# A nanobody against an acidic surface of a phosphoribosyltransferase domain-containing protein

Glutamates are costly to pull out of water, and nonpolar side chains reward only a close fit. This site on a phosphoribosyltransferase domain-containing protein presents both, spread over helices and their adjoining loops. All structures and binding outcomes here are computed by a predictive model, and none is measured.

Target sequence: MIFTDRREAGRLLADALRGEPAVRGADRVVVLAVPRGGLPVAVEVARALEAPLDVAVSRSLRAPHDPEVSIGSVGADGHVEIDDAAVARLGLVEENLRAEIDERRDLVARRLALYREVLEPLDPTGAVAVVVDDGVASGGTATQACGLARRAGADTVVLAVPVASATAVPRLEQAADRVVVLTSPAEFLAVGQAYQEFPQVDDEAALAVLEQAPADSARG

Starting nanobody: QVQLQESGGGLVQAGGSLRLSCTTSGFTSSLRRLSWFRQAPGEEREFVGAIRGSDGSTDYADSVKGRFTISRDNAKNTFYLQMNSLKTEDTAVYYCAARAPYSGGPSVLKTYWGQGTQVTVSS

Predicted structure:
Amino acid sequence: MIFTDRREAGRLLADALRGEPAVRGADRVVVLAVPRGGLPVAVEVARALEAPLDVAVSRSLRAPHDPEVSIGSVGADGHVEIDDAAVARLGLVEENLRAEIDERRDLVARRLALYREVLEPLDPTGAVAVVVDDGVASGGTATQACGLARRAGADTVVLAVPVASATAVPRLEQAADRVVVLTSPAEFLAVGQAYQEFPQVDDEAALAVLEQAPADSARG
Amino acid sequence: QVQLQESGGGLVQAGGSLRLSCTTSGFTSSLRRLSWFRQAPGEEREFVGAIRGSDGSTDYADSVKGRFTISRDNAKNTFYLQMNSLKTEDTAVYYCAARAPYSGGPSVLKTYWGQGTQVTVSS
Repeated sequence: MIFTDRREAGRLLADALRGEPAVRGADRVVVLAVPRGGLPVAVEVARALEAPLDVAVSRSLRAPHDPEVSIGSVGADGHVEIDDAAVARLGLVEENLRAEIDERRDLVARRLALYREVLEPLDPTGAVAVVVDDGVASGGTATQACGLARRAGADTVVLAVPVASATAVPRLEQAADRVVVLTSPAEFLAVGQAYQEFPQVDDEAALAVLEQAPADSARG
Repeated sequence: QVQLQESGGGLVQAGGSLRLSCTTSGFTSSLRRLSWFRQAPGEEREFVGAIRGSDGSTDYADSVKGRFTISRDNAKNTFYLQMNSLKTEDTAVYYCAARAPYSGGPSVLKTYWGQGTQVTVSS
């Protein structure tokens, strides 16, 4: 299955979510977008579910000499997660970690401040939180976003993405109470392979998507 | 009653300049973001540029960087789009937009739109 763009994928994902028992039966549903690419998808989901929308902002902590290796994460809630096994394996000490933690904490704070131009903070306490991204390759970002929703007080975390690597699904099922995926292609190299149109979503495009979304009336 | 009113649109030759104004009224709370969008016939509305309400920082679409400038006069409740080095592809209806709390609810932001002003750039 190949989607035309993120907006179509979001509409199809919303249809699947309407049938999801955890969502269909819920008193209160909130949608949390993983920036940046998740926002065009999440806007369509939030509109269709008549649910309020916010963002789940986090960043991986990178190993000092190998930026492809994650040694933890930082969430917009201030939570820092350290992968102690990776730190030990790489021989890292506190001084090595402090600089990366500080840098990523600043990055997360700046990105959240951008979204506060267009979104008010959402309190997901007691709600079904539907965490939305445009796709999942390794599951690291999705896991971090689900963790944010849980720590913020969501009773139920539903991860919803149009496409996910089949190898990531077990990790996603550990991170979320429910996982909704429209397609899991046998060969998966990148999320963009599931889309005909997959333009870069920079911060400005993400803010513009939110500005142009229909008024948040039930929500909006 | 919240209103945004654009003015300053018109016909201009390529290479020329034009200044659009957007006057805001009826807002009871601080504006979070002030933006310009444009829409050419048969196309979707596209982002042009924005000014942040809190600190006045600006950002622009790549297609207009270096040619367009947004500024704000808080005393007049007005913000501006200065358009220089205009090209025929800048022809569009230009809309101003303001992002602010929804007057009926304390925790919801909404984008309020002007009715648009036509800019036509002739070759």

Numbering is sequential along each chain and follows no antibody scheme. In the starting model, binder CDR1 and CDR2 face target E117, E120, E204 and E211, while CDR3 runs along target V118 to E120 and reaches the C-terminal tail. Binder framework residues F37, F47 and W113 rest on the target helix spanning E204 to Q212. Each trial modifies the incumbent, the best design so far, and is compared with it. All substitutions are in the binder.

## CDR1 and CDR2 at the helical glutamates

Trial 1 makes R52G and D59N in CDR2. R52 forms a salt bridge with target E117, while D59 lies against the like charge of target E204. Predicted affinity increases, and both substitutions are kept. N59 hydrogen-bonds to target E204, whereas G52 only grazes target E117, which now has binder D55 nearby. Replacing a repulsion with a hydrogen bond probably outweighs the lost salt bridge, though the two effects are not separated.

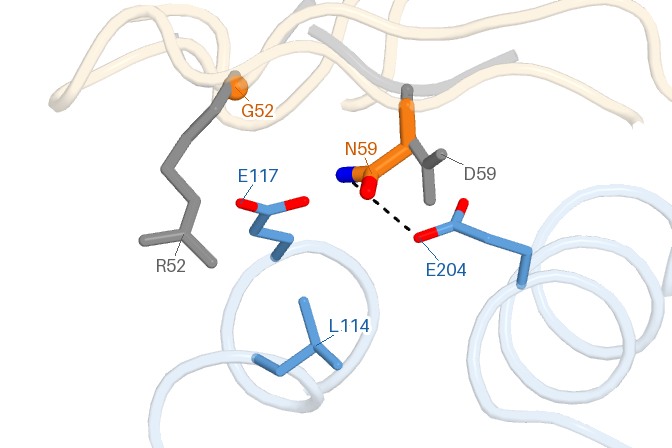
R52G and D59N near target L114, E117 and E204, with old side chains gray, new ones orange and target residues blue. In every panel, a dashed line is a polar contact in that particular model; the text goes by what most predictions agree on, which may be fewer bonds.

Trial 2 pairs R33M in CDR1 with L109N in CDR3. R33 forms salt bridges with target E117, E204 and E211, and L109 lies along target V118, L119 and E120. The variant is expected to be a much weaker binder and is set aside. The model cannot place it reliably. Methionine would leave the glutamate cluster without its central positive charge, a plausible cause, although the loss of leucine packing may contribute.

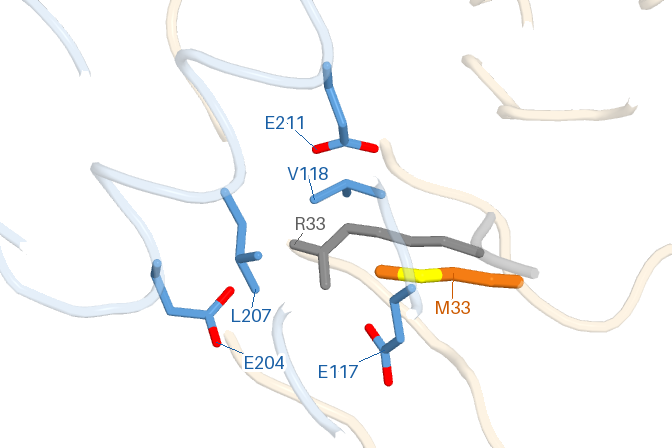
R33M overlaid on the incumbent's pose, among target E117, E204, L207 and E211.

Trial 3 makes G52R and P106S. G52 hardly reaches target E117, and P106 in CDR3 has no consistent partner. Predicted affinity is essentially unchanged, so the incumbent stands. R52 recovers its salt bridge and binder D55 no longer sits near target E117, while S106 remains unengaged. The bridge appears to add little, which points to D59N as the likelier source of the earlier gain.

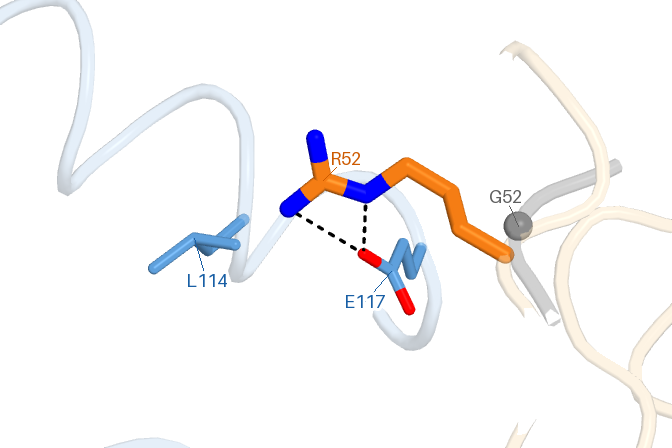
G52R beside target L114 and E117.

## Around the target's V118 to E120 segment

Trial 4 introduces S107Y and T111K in CDR3. S107 rests against target E120, and T111 hydrogen-bonds to the backbone of target E211. The pair is predicted to weaken binding sharply and is dropped. No dependable complex emerges. Lysine may be unable to reproduce threonine's short-range hydrogen bond, or the tyrosine ring may crowd the target loop.

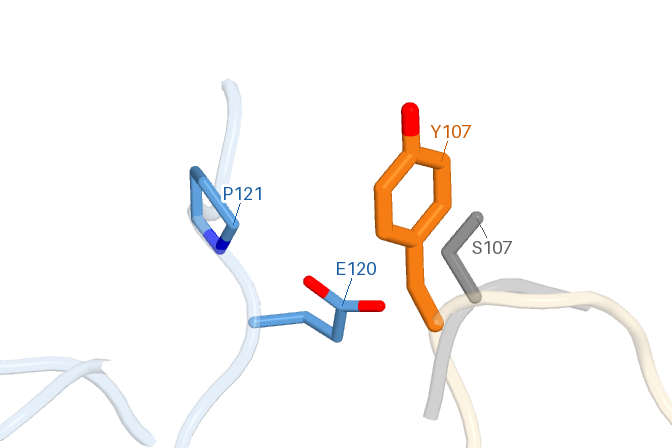
S107Y overlaid on the incumbent's pose, beside target E120 and P121.

Trial 5 makes G52K and S107K, at positions that respectively skim target E117 and contact target E120. The variant is predicted to bind about as well as the incumbent, which stays. K52 forms a salt bridge with target E117, but K107 finds no stable partner. Binder R33 also loses its packing against target E117, and binder V108 leaves target R219. Added positive charge seems to bring no automatic benefit, even on this acidic surface.

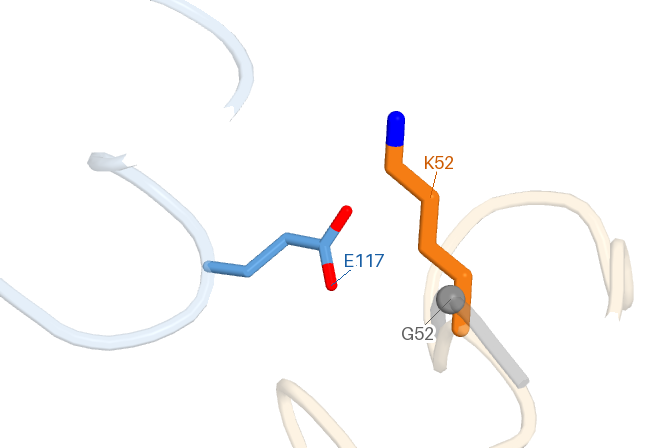
G52K next to target E117.

Trial 6 combines R99L and S103P in CDR3. R99 contacts target V118 and hydrogen-bonds to its backbone, while S103 makes no lasting contact. The result is a far poorer predicted binder and is discarded. Its placement is too uncertain for contacts to explain the loss. Leucine may fit badly near the target's glutamates, or proline may force CDR3 into an unsuitable shape.

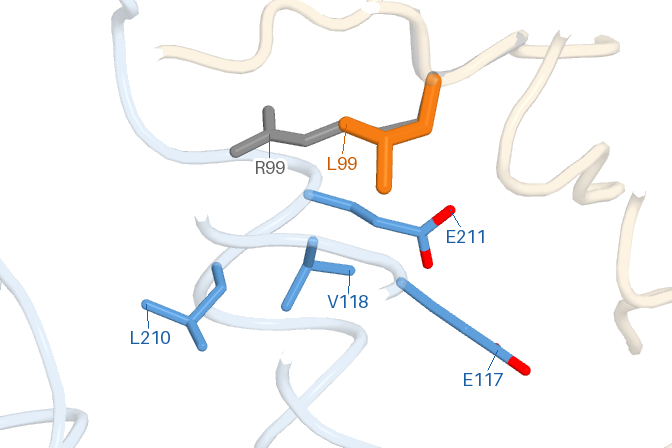
R99L overlaid on the incumbent's pose, with target E117, V118, L210 and E211.

Trial 7 makes R32K in CDR1 and V108I in CDR3. R32 hydrogen-bonds to the backbone of target R116, lies against target E117 and forms a salt bridge with target E120. V108 contacts target R219. Predicted affinity decreases steeply, and the incumbent remains. K32 retains only the packing, and I108 merely brushes target D216 and A218. Binder R99 and L109 gain interactions with target D216, while L109 loses its packing on target V118. Lysine probably cannot span two partners as arginine's broad guanidinium group does, though the altered CDR3 contacts could also matter.

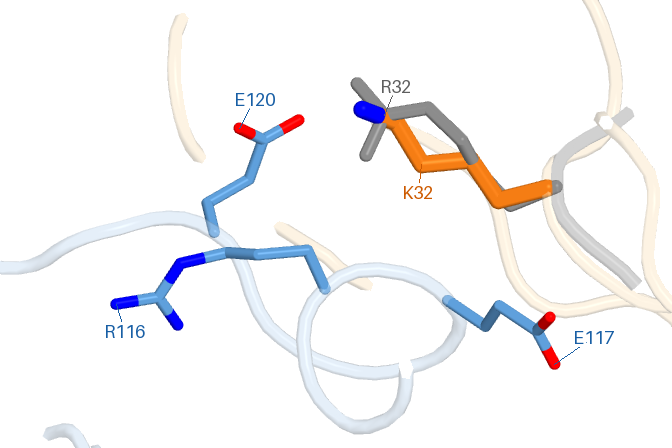
R32K with target R116, E117 and E120.

Trial 8 introduces R99S and S107G. R99 engages the backbone of target V118, and S107 sits against target E120. This variant is predicted to bind better and becomes the incumbent. S99 makes only glancing contacts, but G107 forms a backbone-to-backbone hydrogen bond with target E120. Binder P106 now meets target L122, and binder V108 shifts its packing from target R219 to target L53 and L119. The smaller residues plausibly let CDR3 settle onto this nonpolar patch. Arginine is evidently dispensable at binder position 99 here, so its removal alone is unlikely to explain trial 6.

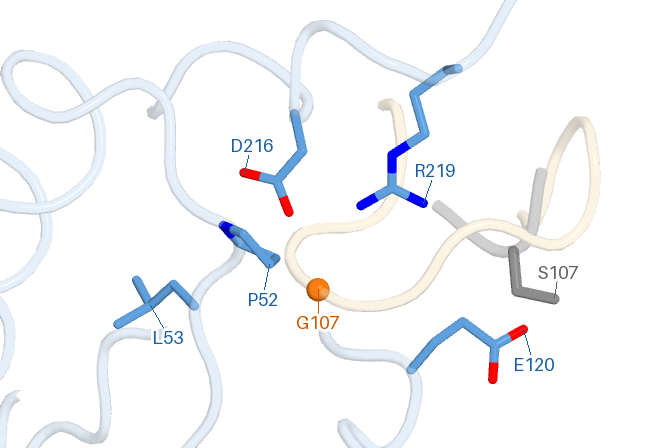
S107G, with the earlier binder overlaid on the variant's pose, near target L53, E120, D216 and R219.

## CDR3 at the leucine patch and the target's tail

Trial 9 makes P101V and Y102F. P101 lies at the edge of contact with target E120, and Y102 rests on target A215. The design is expected to be a far weaker binder and is not kept. The nanobody shifts, with V101 still marginal and F102 disengaged. Binder G107 loses its backbone bond, and CDR3 loses its packing on target L53 and L122. Proline's rigidity or tyrosine's hydroxyl may help hold the whole loop in place.

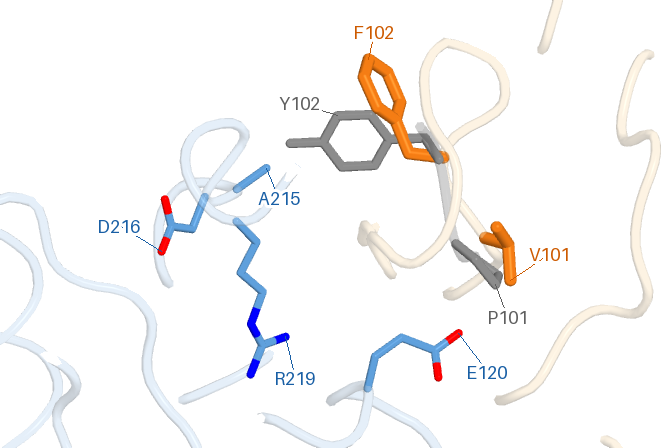
P101V and Y102F near target E120, A215, D216 and R219.

Trial 10 brings together P106S and V108I. P106 contacts target L122, while V108 lies against target L53, L119, A215 and D216. Both make backbone hydrogen bonds to the target's tail. The pair is predicted to strengthen binding and is carried forward. S106 touches the target only lightly, while I108 keeps valine's packing partners, adds target L210 and pairs its backbone with that of target D216. The extra carbon probably fills the nonpolar patch more fully. This also makes R32K the likelier problem in trial 7, although CDR3 has changed since then.

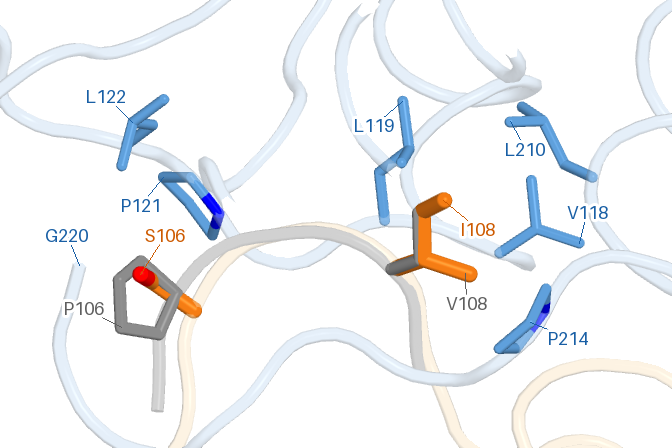
P106S and V108I with target L119, P121, L122 and L210.

## CDR1 and CDR3 across the site

Trial 11 makes R33V and G107Y. R33 bridges target E117, E204 and E211, and G107 bonds to the backbone of target E120. The variant is predicted to bind far worse and is rejected. It has no reliable position on the target. Valine offers neither arginine's charge nor its reach, and tyrosine may block the close backbone approach that glycine allows.

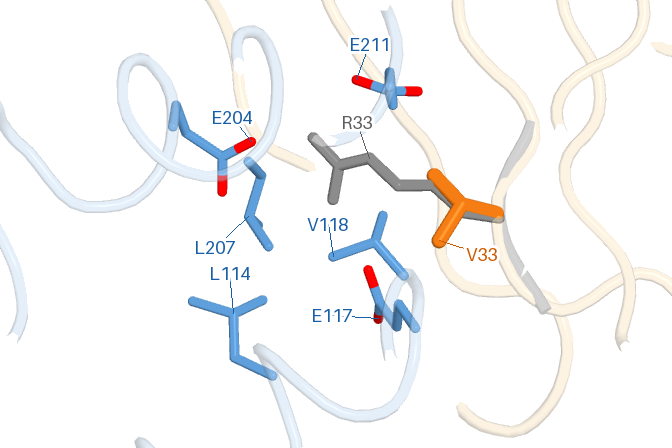
R33V overlaid on the incumbent's pose, facing target E117, E204, L207 and E211.

Trial 12 pairs G105R with L109N. G105 skims target E120, while L109 lies along target V118 to E120 and shares a backbone hydrogen bond with target V118. Predicted affinity decreases, leaving the incumbent in place. N109 keeps that bond and adds one to the backbone of target E117, but gives up target L119 and E120. Binder R105 and S106 gain hydrogen bonds to target D216, while binder E44 loses its salt bridge to target R7 and binder Y102 leaves target A215. The new polar contacts apparently do not repay these losses. The milder outcome suggests that R33M contributes heavily in trial 2.

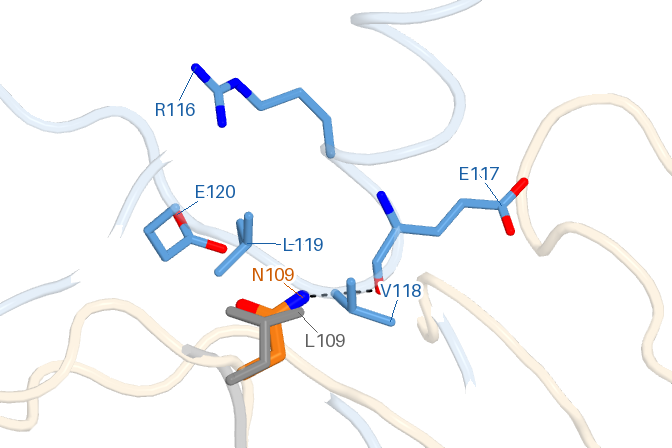
L109N along target R116 to E120.

Trial 13 introduces R32H and I108L. R32 links target R116, E117 and E120, and I108 sits among target L53, L119, L210, A215 and D216. This is a much poorer predicted binder, and neither substitution is retained. H32 contacts only target E117, as lysine does in trial 7. L108 loses target L53 and D216, although binder S106 gains a backbone bond to target L53. Both arginine's reach and isoleucine's branching may matter.

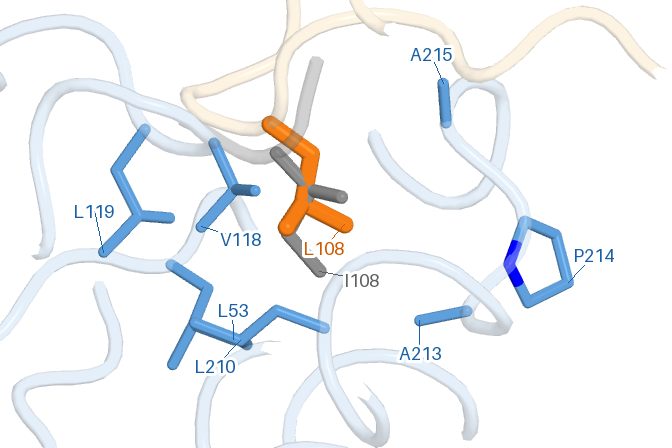
I108L among target L53, L119, L210 and A215.

Trial 14 makes S35N in CDR1 and S106K in CDR3. S35 hydrogen-bonds to target E211, and S106 lightly touches target P52, E120 to L122, and D216. The substitutions are predicted to weaken binding greatly and are dropped. No trustworthy arrangement is available to show why. Asparagine may be too large for serine's place, or lysine may disturb the seating of CDR3.

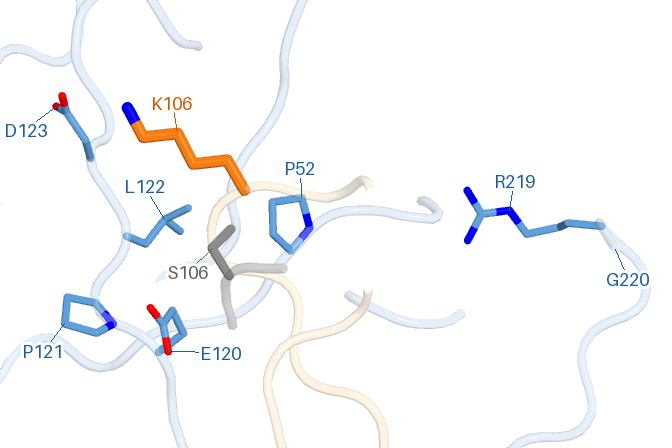
S106K near target P52, E120, L122 and D123.

Trial 15 combines R33Y and S106H. R33 occupies the target's glutamate cluster, while S106 has only peripheral contacts. Predicted affinity decreases sharply, and the incumbent holds. The model again finds no convincing complex. Methionine, valine and tyrosine at binder position 33 all accompany this result, which implicates the lost arginine, although each comes with a second substitution.

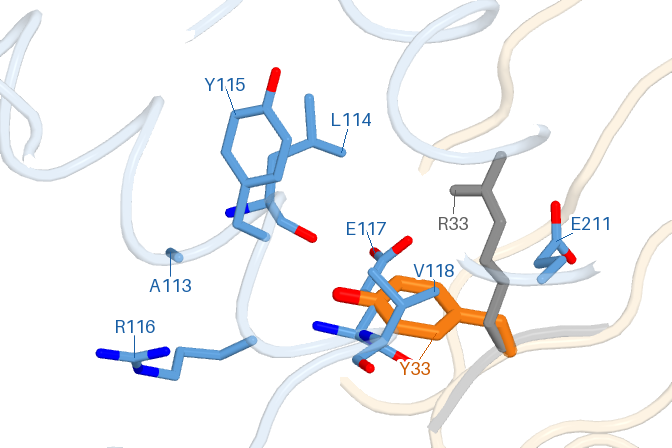
R33Y overlaid on the incumbent's pose, near target L114, E117, V118 and E211.

Trial 16 makes Y102L and G105Y. Y102 lies against target A215 and S217, and G105 just reaches target E120. The variant is expected to be a much weaker binder and is set aside. Neither new side chain holds a contact, and the nanobody moves. Binder G107 loses its bond to target E120, and binder I108 leaves target L53 and L119. The resemblance to trial 9 suggests that binder Y102 helps position CDR3, though the loss of a flexible glycine could also be responsible.

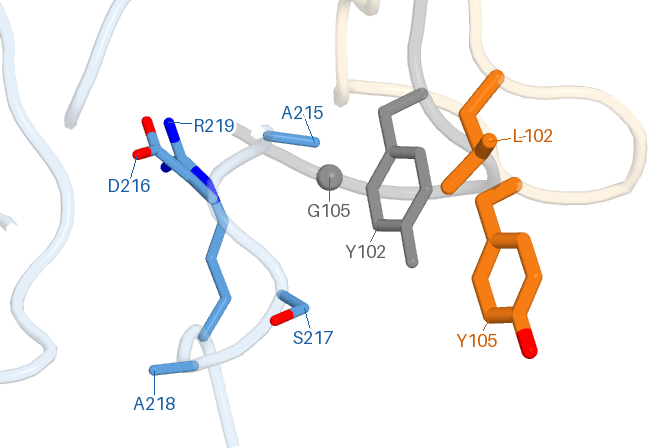
Y102L and G105Y beside target A215 to R219.

## The whole interface

The best design is the one from trial 10, carrying R52G, D59N, R99S, P106S, S107G and V108I. It is predicted to bind far better than the starting nanobody, and its interface is modelled with confidence.

Final sequence: QVQLQESGGGLVQAGGSLRLSCTTSGFTSSLRRLSWFRQAPGEEREFVGAIGGSDGSTNYADSVKGRFTISRDNAKNTFYLQMNSLKTEDTAVYYCAASAPYSGGSGILKTYWGQGTQVTVSS

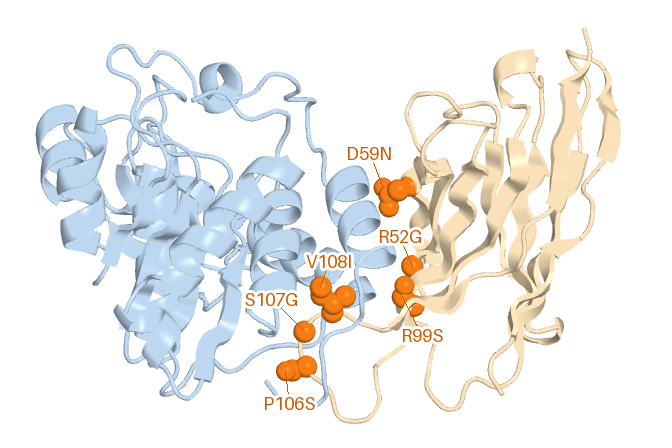
The final complex, with the target pale blue, the binder pale orange and side chains that differ from the start as orange spheres.

The predictions favor arginine where it can engage several target groups at once: binder R33 among target E117, E204 and E211, and binder R32 between the target's R116 backbone and E120. They favor neutral asparagine over aspartate at binder position 59, opposite target E204, while position 52 accepts glycine, arginine or lysine. The small hydroxyl-bearing binder residues S35 and T111 hold target E211, beside framework aromatics that remain untested.

In CDR3, the favored binder has serine at 99, glycine at 107 for backbone pairing with target E120, isoleucine at 108 against target L53, L119 and L210, and leucine at 109 along target V118 to E120. Binder P101 and Y102 appear to support that arrangement. Because the substitutions come in pairs, these individual roles remain inferences. The predictions argue against replacing either CDR1 arginine, enlarging the binder residues that hydrogen-bond to target E211, or adding aromatic bulk where CDR3 approaches the target backbone.